Student: The target is a NUDIX family hydrolase from Holdemania.

Target sequence: MDLSFNIGTSCFNLRACAVIVHGEALLVMRDQKQPYAYLPGGRIKLNETAQQALIRELQEEIGIQAQIERPLWVTQAFFTEPASQQKFHEIGFYFLVSWKENETLPTINNFIRWENEIEHRFEWVSFDELSNIDVQPEFIKNRIRSLPEQLELLLDFNQG

Starting minibinder sequence: NSFAERVNVDAVNSIDELKEVLIELVKEFSEAIEDGDDPLAWRILELIMKVVQKIAELEEEDGDDDDDDDDGRRR

This is the structural model for those sequences.
């Protein structure tokens, strides 16, 4: 059961997200329904930690055994989904992630994975190119070169 | 003294009341972050997580399932 529910006209939910880097490139994903890229991750379920949720989601989306290196941010984000006009209030948990060296993740080329008939396209985007694309959350563009050593709190007013 | 300092989440057993508690906690969480009061912000986050967990447990006990999946969700 996802920790997601309606409060008035807004949807409140909890999301765990991964910052996965190789060299000076960030892994992002797209689906065909959205014009923007976003970080791998998903909603937190009842009776799991944010770390457990992220490990589960990365196995499902990418097929890796993720290692959580450290927490980076806890965010409070307010945004409206353009297609549905649904308002969201989201608490995001962001982690620096690596994977086991004995598992192969394509690090040179973009790649595709399928989840429930939805095609997910994964792209390695150089830090220099992040400013040229629509990546959510936008704050990653300005923070990717200086990831915090200690967990930080952020307010993320996307469209607010 | 703020709402977060007064509330007793253990004593609230209605989903509707818990949602009202959540609304107030979220407002104070934002204010604590803006004020740079990180110790307060972390304490409020702990209360938020407790409330969210309790709402979800009560919904599961009532046999309420999630409706459809997150159609159009991108995060």
């Amino acid at each position: 059961m996802d920790l997601s529910f309606n409060i008035g006209t807004s949807c409140f939910n909890l999301r765990a997200c991964a910052v996965i880097v190789h060299g000076e490139a960030l892994l992002v994903m797209r689906d065909q329904k959205q014009p923007y890229a976003y970080l791998p991750g998903g909603r937190i379920k009842l009776n799991e930690t944010a770390q457990q949720a992220l490990i589960r989601e990365l196995q499902e989306e990418i097929g890796i055994q993720a290692q959580i290196e450290r927490p980076l941010w806890v965010t409070q984000a307010f945004f409206t989904e353009p297609a549905s006009q649904q308002k969201f209030h989201e608490i995001g948990f962001y982690f620096l992630v690596s994977w086991k060296e004995n598992e192969t993740l394509p690090t040179i080329n973009n790649f595709i994975r399928w989840e429930n008939e939805i095609e997910h396209r994964f792209e390695w985007v150089s830090f220099d190119e992040l400013s040229n694309i629509d990546v959510q959350p936008e704050f990653i563009k300005n923070r990717i070169r200086s990831l915090p050593e200690q967990l930080e709190l952020l307010l993320d007013f996307n469209q607010g | 003294n703020s709402f977060a300092e007064r509330v007793n989440v253990d004593a609230v057993n209605s989903i509707d009341e818990l949602k009202e508690v959540l609304i107030e906690l979220v407002k104070e969480f934002s204010e604590a972050i803006e004020d740079g009061d990180d110790p307060l912000a972390w304490r409020i986050l702990e209360l938020i997580m407790k409330v969210v967990q309790k709402i979800a447990e009560l919904e599961e006990e009532d046999g309420d399932d999630d409706d459809d999946d997150d159609d159009g969700r991108r995060r």

All structures and outcomes here come from computational prediction rather than measurement, and real binding may differ.

What happens when the binder's isoleucine 48 goes to tyrosine and methionine 49 to lysine?

Tutor: Predicted affinity falls sharply. These second-helix residues originally rest on the target's strands, Ile48 against Ile91 and Met49 against Leu14 and Phe93. Afterward, the binder cannot be placed reliably. A bulky ring or a buried charge could disrupt this hydrophobic patch, but neither can be blamed individually. The starting design remains the baseline.

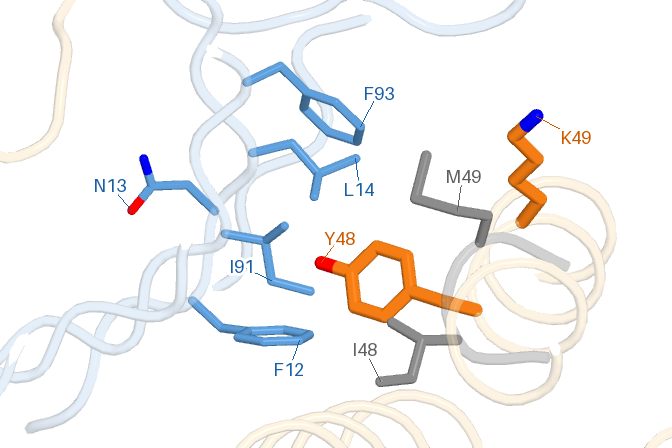
Isoleucine 48 to tyrosine and methionine 49 to lysine, with old side chains gray, new ones orange, and target residues including Leu14, Ile91 and Phe93 blue. The close-ups each come from a single predicted structure, whose polar contacts are dashed; the text counts only contacts that most of the models share.

Student: How about isoleucine 23 to alanine, in the first helix?

Tutor: Predicted binding is unchanged. Ile23 leans on the target's Ile7, which alanine no longer reaches. The binder's Lys19 also loses Ile7, and its Arg75 loses a hydrogen bond to target Gln136, so these contacts seem dispensable. Only replacements that improve on the baseline carry forward, so this one is dropped.

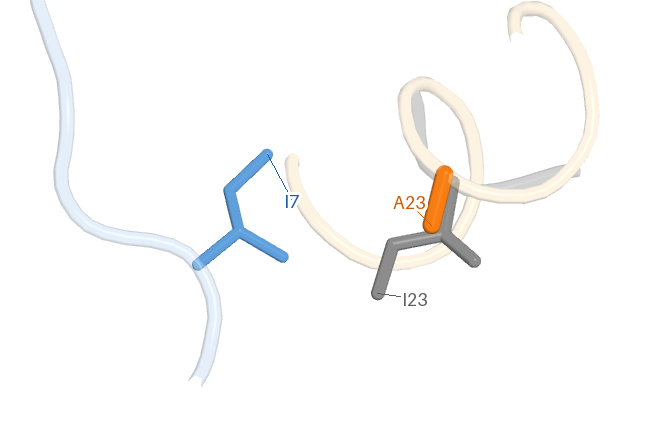
Isoleucine 23 to alanine, with target Ile7.

Student: And methionine 49 to leucine with arginine 73 to proline?

Tutor: The pair leaves predicted affinity level. Leucine preserves the hydrophobic contact with target Leu14 and Phe93. In the short third helix, proline keeps arginine's contact with target Phe88 and adds Phe79 and Glu81, without evident benefit.

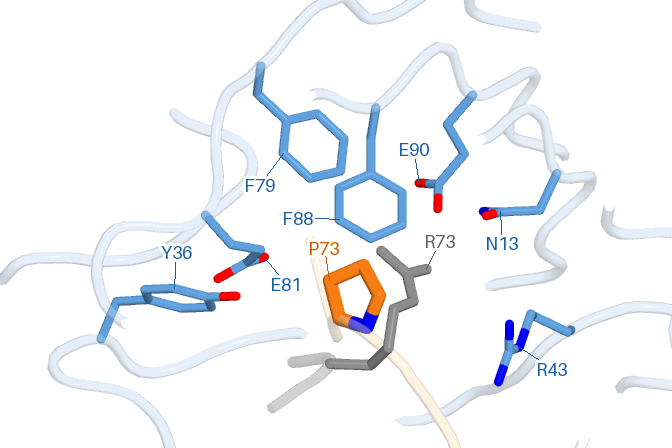
Arginine 73 to proline, with target residues including Phe79, Glu81 and Phe88.

Student: What does glutamate 57 to aspartate do?

Tutor: It makes a poorer predicted binder, and the baseline stands. Glu57, in the second helix, only grazes the target's loop residues Leu46 and Asn47, while aspartate grazes just Leu46. So small a contact change hardly explains the result. Aspartate's weaker preference for helices might contribute.

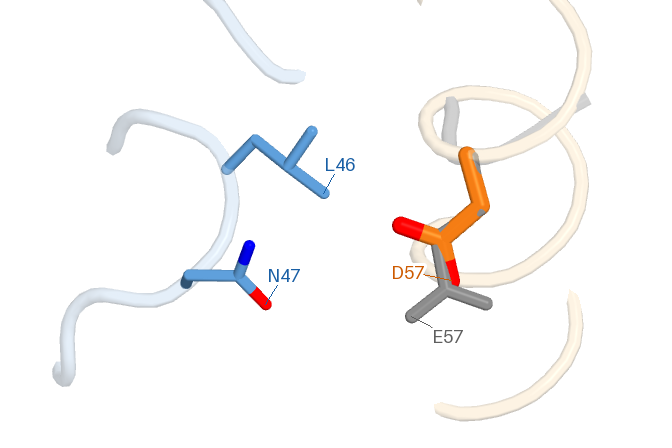
Glutamate 57 to aspartate, with target Leu46 and Asn47.

Student: Suppose we change aspartate 71 to asparagine and arginine 75 to glutamine?

Tutor: Predicted binding holds steady. Neither residue at binder position 71 engages the target consistently. The terminal Arg75 touches target Phe79 and hydrogen-bonds to Gln136 and, through its backbone, to Arg15. Glutamine keeps none of this, suggesting that the binder's tip contributes little.

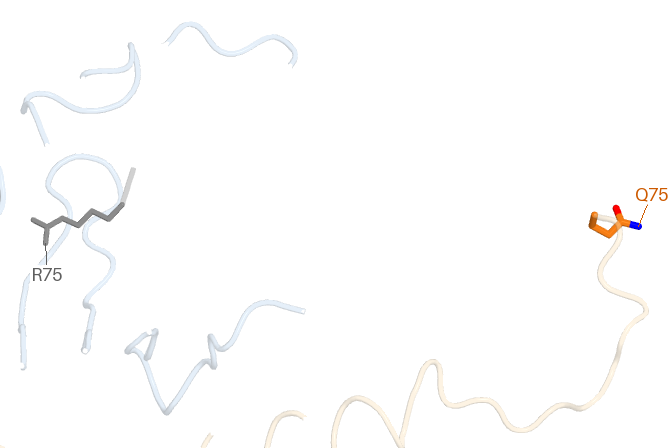
Arginine 75 to glutamine, with the old binder overlaid on the new pose and no target residue near enough to draw.

Student: What about leucine 22 to isoleucine?

Tutor: There is no real shift in predicted affinity. Both isomers sit against target Ile7 and Phe12 from the first helix, so either hydrophobic shape appears to serve. The binder's Arg75 loses its contact with target Phe79 and its bond to Gln136, again without apparent cost.

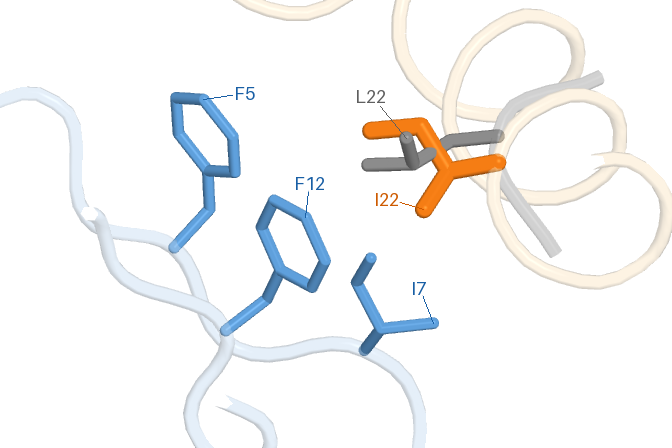
Leucine 22 to isoleucine, with target Phe5, Ile7 and Phe12.

Student: Does alanine 41 to serine matter?

Tutor: Predicted binding is unaffected. This second-helix position just brushes target Leu153 with either residue, and the added hydroxyl finds no partner on the target.

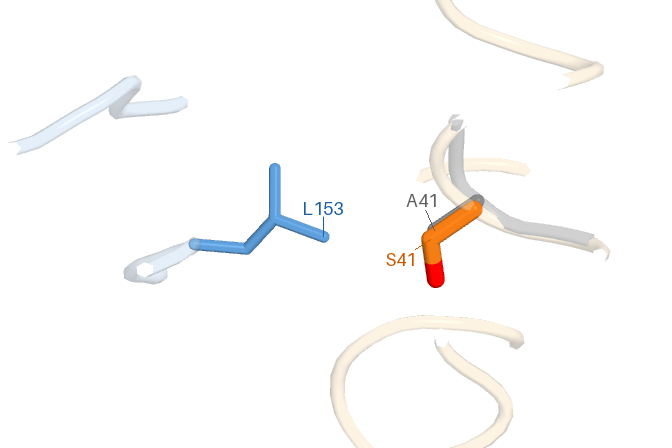
Alanine 41 to serine, with target Leu153.

Student: How does glutamate 57 to glutamine fare?

Tutor: It is an equally good predicted binder. Glutamine settles more fully against target Leu46, whereas glutamate only skims that residue and Asn47. The negative charge seems unnecessary, but removing it earns nothing.

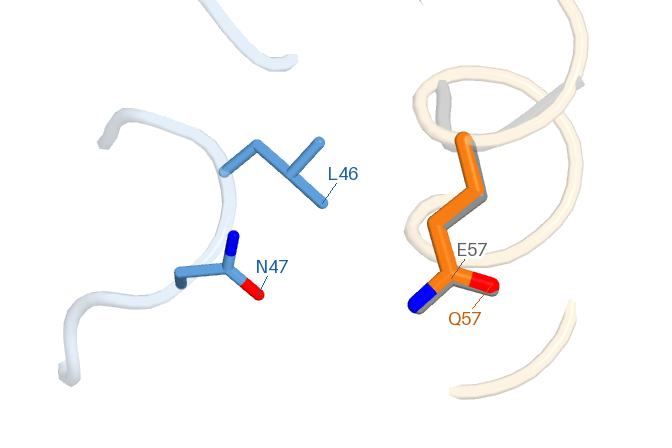
Glutamate 57 to glutamine, with target Leu46 and Asn47.

Student: And valine 26 to leucine?

Tutor: Predicted affinity rises. From the first helix, valine touches target His89. Leucine retains that contact and reaches Phe12, while its backbone hydrogen-bonds to Gln76. The longer hydrophobic side chain probably fills the space over the target's strands better.

Elsewhere, binder Lys19 gains target Phe5 and binder Arg74 gains a backbone hydrogen bond to target Arg15, while binder Leu22 loses target Ile7. This candidate becomes the baseline.

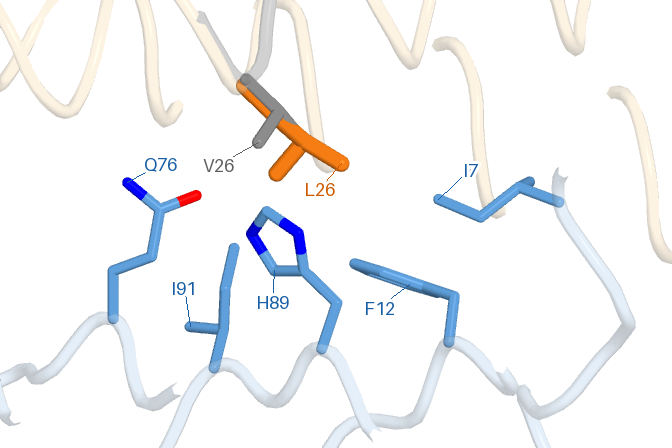
Valine 26 to leucine, with target residues including Phe12, Gln76 and His89.

Student: With Leu26 in place, what does isoleucine 55 to valine do?

Tutor: Predicted binding stays where it is. Though smaller, valine still reaches target Phe5 from the second helix. The binder's Asp67 picks up target Asp2, and its Ala56 loses target Leu46, with no net effect.

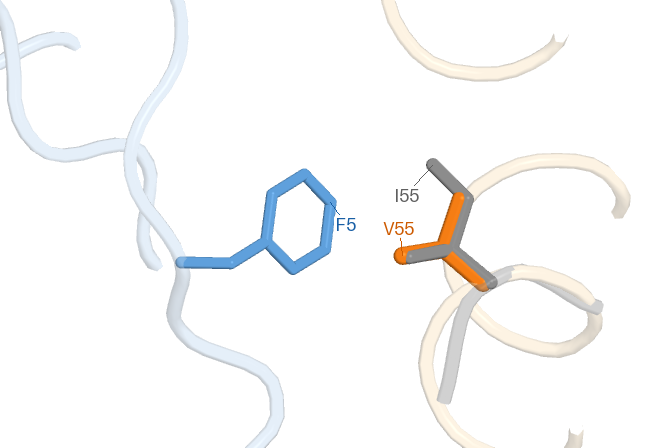
Isoleucine 55 to valine, with target Phe5.

Student: What about serine 30 to glycine together with glutamate 59 to methionine?

Tutor: Predicted binding is improved. In the first helix, Ser30 hydrogen-bonds to target Gln76, whereas glycine only skims Gln76 and Leu155. In the second, Glu59 touches target Met1, and methionine covers both Met1 and Phe5. A flexible nonpolar chain plausibly suits those neighbors better than a carboxylate, but the replacements arrive together, so neither can take the credit alone. Both join Leu26 in the baseline.

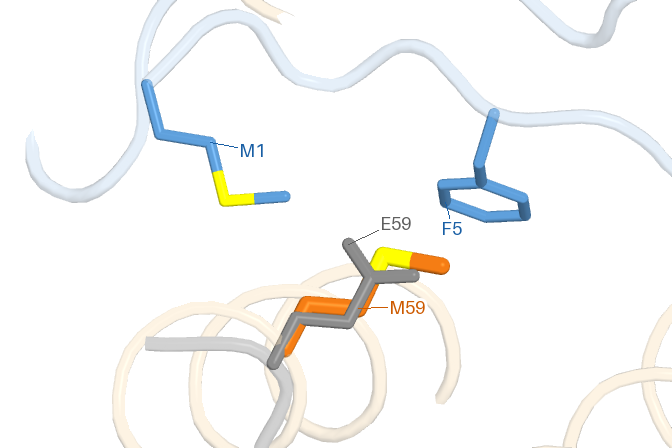
Glutamate 59 to methionine, with target Met1 and Phe5.

Student: How does glutamine 53 to histidine compare with that?

Tutor: It is neither a better nor a poorer predicted binder. Gln53, in the second helix, hydrogen-bonds to target Asn47, while histidine lies against neighboring Leu46 instead. Either the new contact compensates or the bond is worth little.

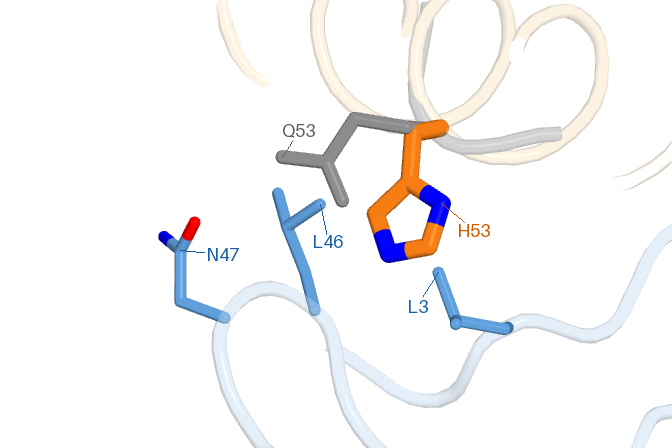
Glutamine 53 to histidine, with target Leu3, Leu46 and Asn47.

Student: And arginine 74 to lysine, in the binder's tail?

Tutor: Predicted affinity is unchanged. Arginine rests against target Tyr38, while lysine lies along target Arg15 and hydrogen-bonds to it through the backbone. The charge is conserved, and the tail seems able to swap partners freely.

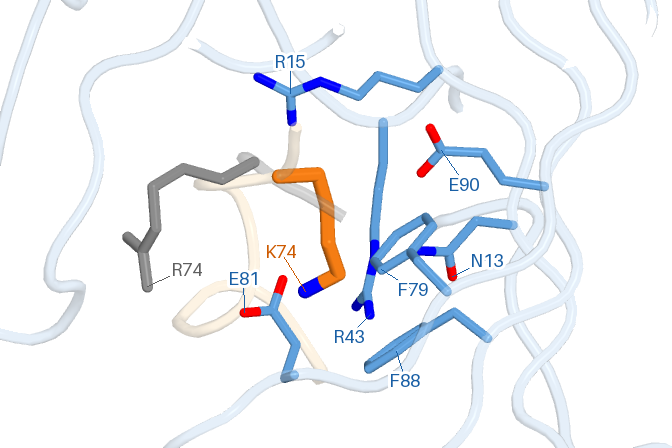
Arginine 74 to lysine, with target residues including Arg15, Phe79 and Phe88.

Student: What if valine 52 goes to alanine and arginine 73 to proline?

Tutor: Predicted binding is essentially maintained. Val52, in the second helix, nestles among target Leu3, Phe5, Phe12 and Leu14, and alanine retains only Phe5. In this baseline, Arg73 forms salt bridges with target Glu61 and Glu115 and a backbone hydrogen bond to Arg15. Proline trades those for contacts with Asn13, Phe79, Glu81 and Phe88.

Binder Leu45 also gains target Phe93, and binder Arg74 gains target Tyr36. The gains may offset the losses, but the separate effects are unknown.

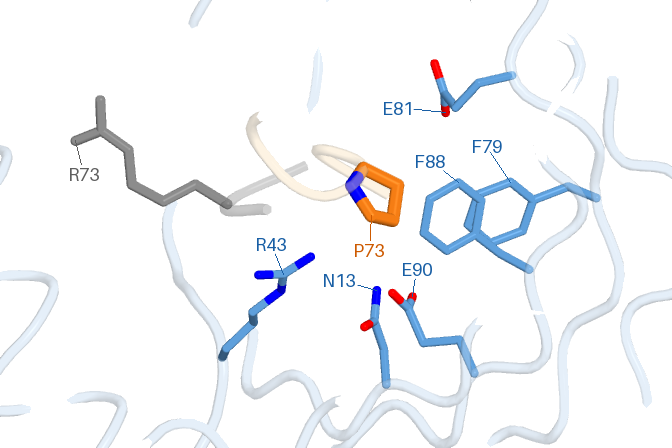
Arginine 73 to proline, with the old binder overlaid on the new pose, near target Asn13, Phe79, Glu81 and Phe88.

Student: What comes of glycine 72 to serine?

Tutor: Predicted affinity barely moves. In the third helix, glycine passes lightly by target Arg15 and Arg43, and serine by Arg15 alone. Neither has much hold there.

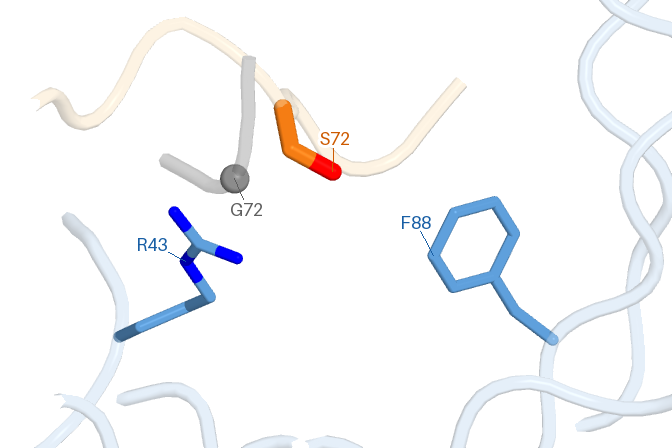
Glycine 72 to serine, with target Arg43 and Phe88.

Student: How about combining glutamine 53 to histidine with glutamate 57 to alanine?

Tutor: The candidate matches the baseline in predicted binding. Histidine again gives up the hydrogen bond to target Asn47, this time touching Leu3. Glu57 lies against target Leu46 in this baseline, and alanine scarcely reaches it. This edge of the interface looks forgiving.

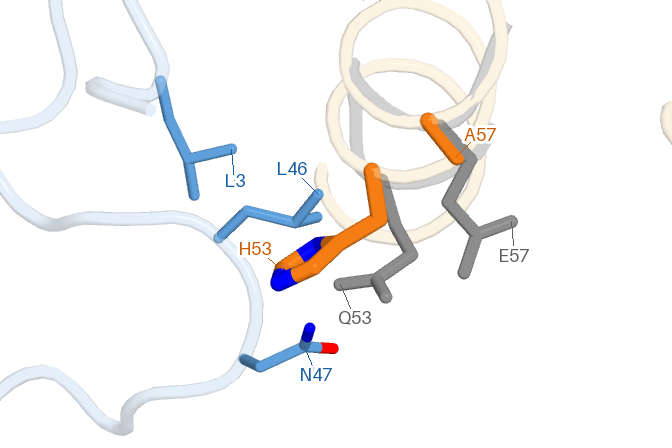
Glutamine 53 to histidine and glutamate 57 to alanine, with target Leu3, Leu46 and Asn47.

Student: And aspartate 70 to asparagine?

Tutor: No change emerges in predicted affinity. This third-helix position has no lasting contact with the target, charged or neutral. Binder Arg75 gains a backbone hydrogen bond to target Arg15, to no apparent advantage.

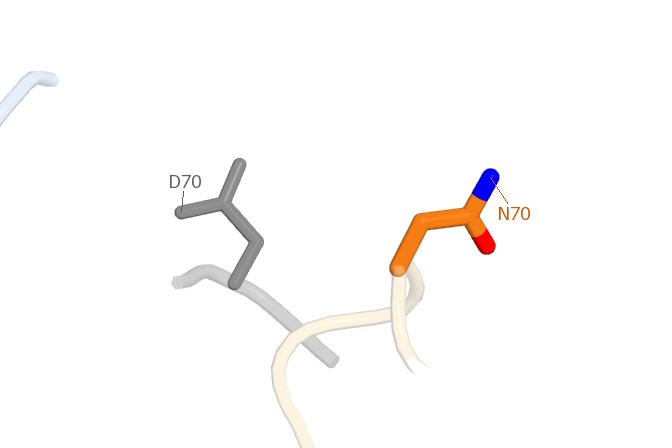
Aspartate 70 to asparagine, with the old binder overlaid on the new pose and no target residue within drawing range.

Student: What does glutamate 57 to alanine do by itself?

Tutor: Predicted binding is unchanged, although most of the contact with target Leu46 goes. Since alanine is shorter still than aspartate, lost reach is an unlikely explanation for aspartate's earlier result. Helix preference fits better, as glutamate, glutamine and alanine all suit helices, though that remains an inference.

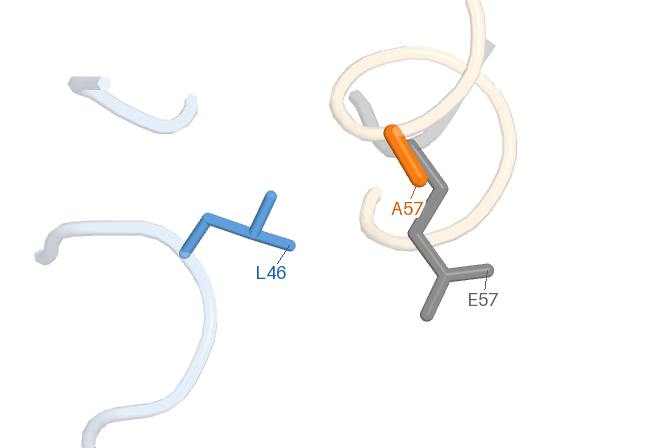
Glutamate 57 to alanine, with target Leu46.

Student: And glutamine 53 to alanine?

Tutor: It is a comparable predicted binder. Alanine loses the hydrogen bond to target Asn47 and only brushes Leu46. With so little gained in exchange, that bond probably contributes little.

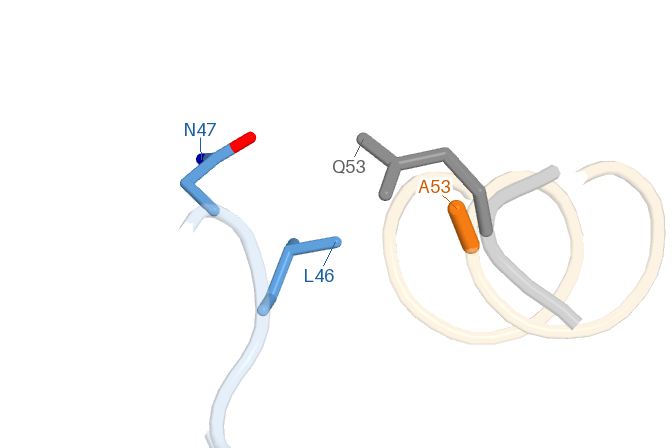
Glutamine 53 to alanine, with target Leu46 and Asn47.

Student: Which design comes out best overall?

Tutor: The baseline carrying valine 26 to leucine, serine 30 to glycine and glutamate 59 to methionine. It is a better predicted binder than the start, and its interface is modelled with confidence.

Final sequence: NSFAERVNVDAVNSIDELKEVLIELLKEFGEAIEDGDDPLAWRILELIMKVVQKIAELMEEDGDDDDDDDDGRRR

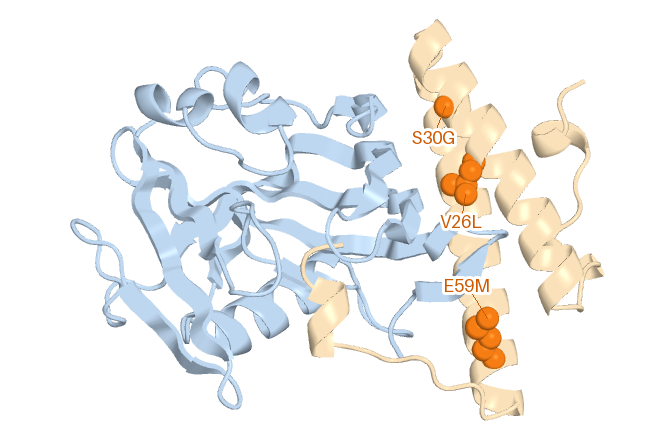
The final complex, with the target pale blue, the binder pale orange and side chains that differ from the start as orange spheres.

Student: So what does this target want from a binder?

Tutor: The predictions favor two helices laying hydrophobic side chains across its strands. Binder position 26 prefers leucine to valine, meeting target Phe12, His89 and Ile91. Methionine at 59, beside target Met1 and Phe5, is favored in combination with glycine at 30. Position 49 accepts methionine or leucine against target Leu14 and Phe93, and positions 22 and 55 tolerate similar branched nonpolar residues. Binder Phe29, Ile33 and Trp42 gather around target Leu153, though their importance is untested.

The predictions argue against pairing tyrosine at 48 with lysine at 49, and against aspartate at 57, where glutamate, glutamine or alanine will do. They show little reward for the hydrogen bond at 53 or for the replacements in the binder's charged tail. What they favor is fuller nonpolar coverage around the target's Phe5 and Phe12, with the central hydrophobic patch kept intact.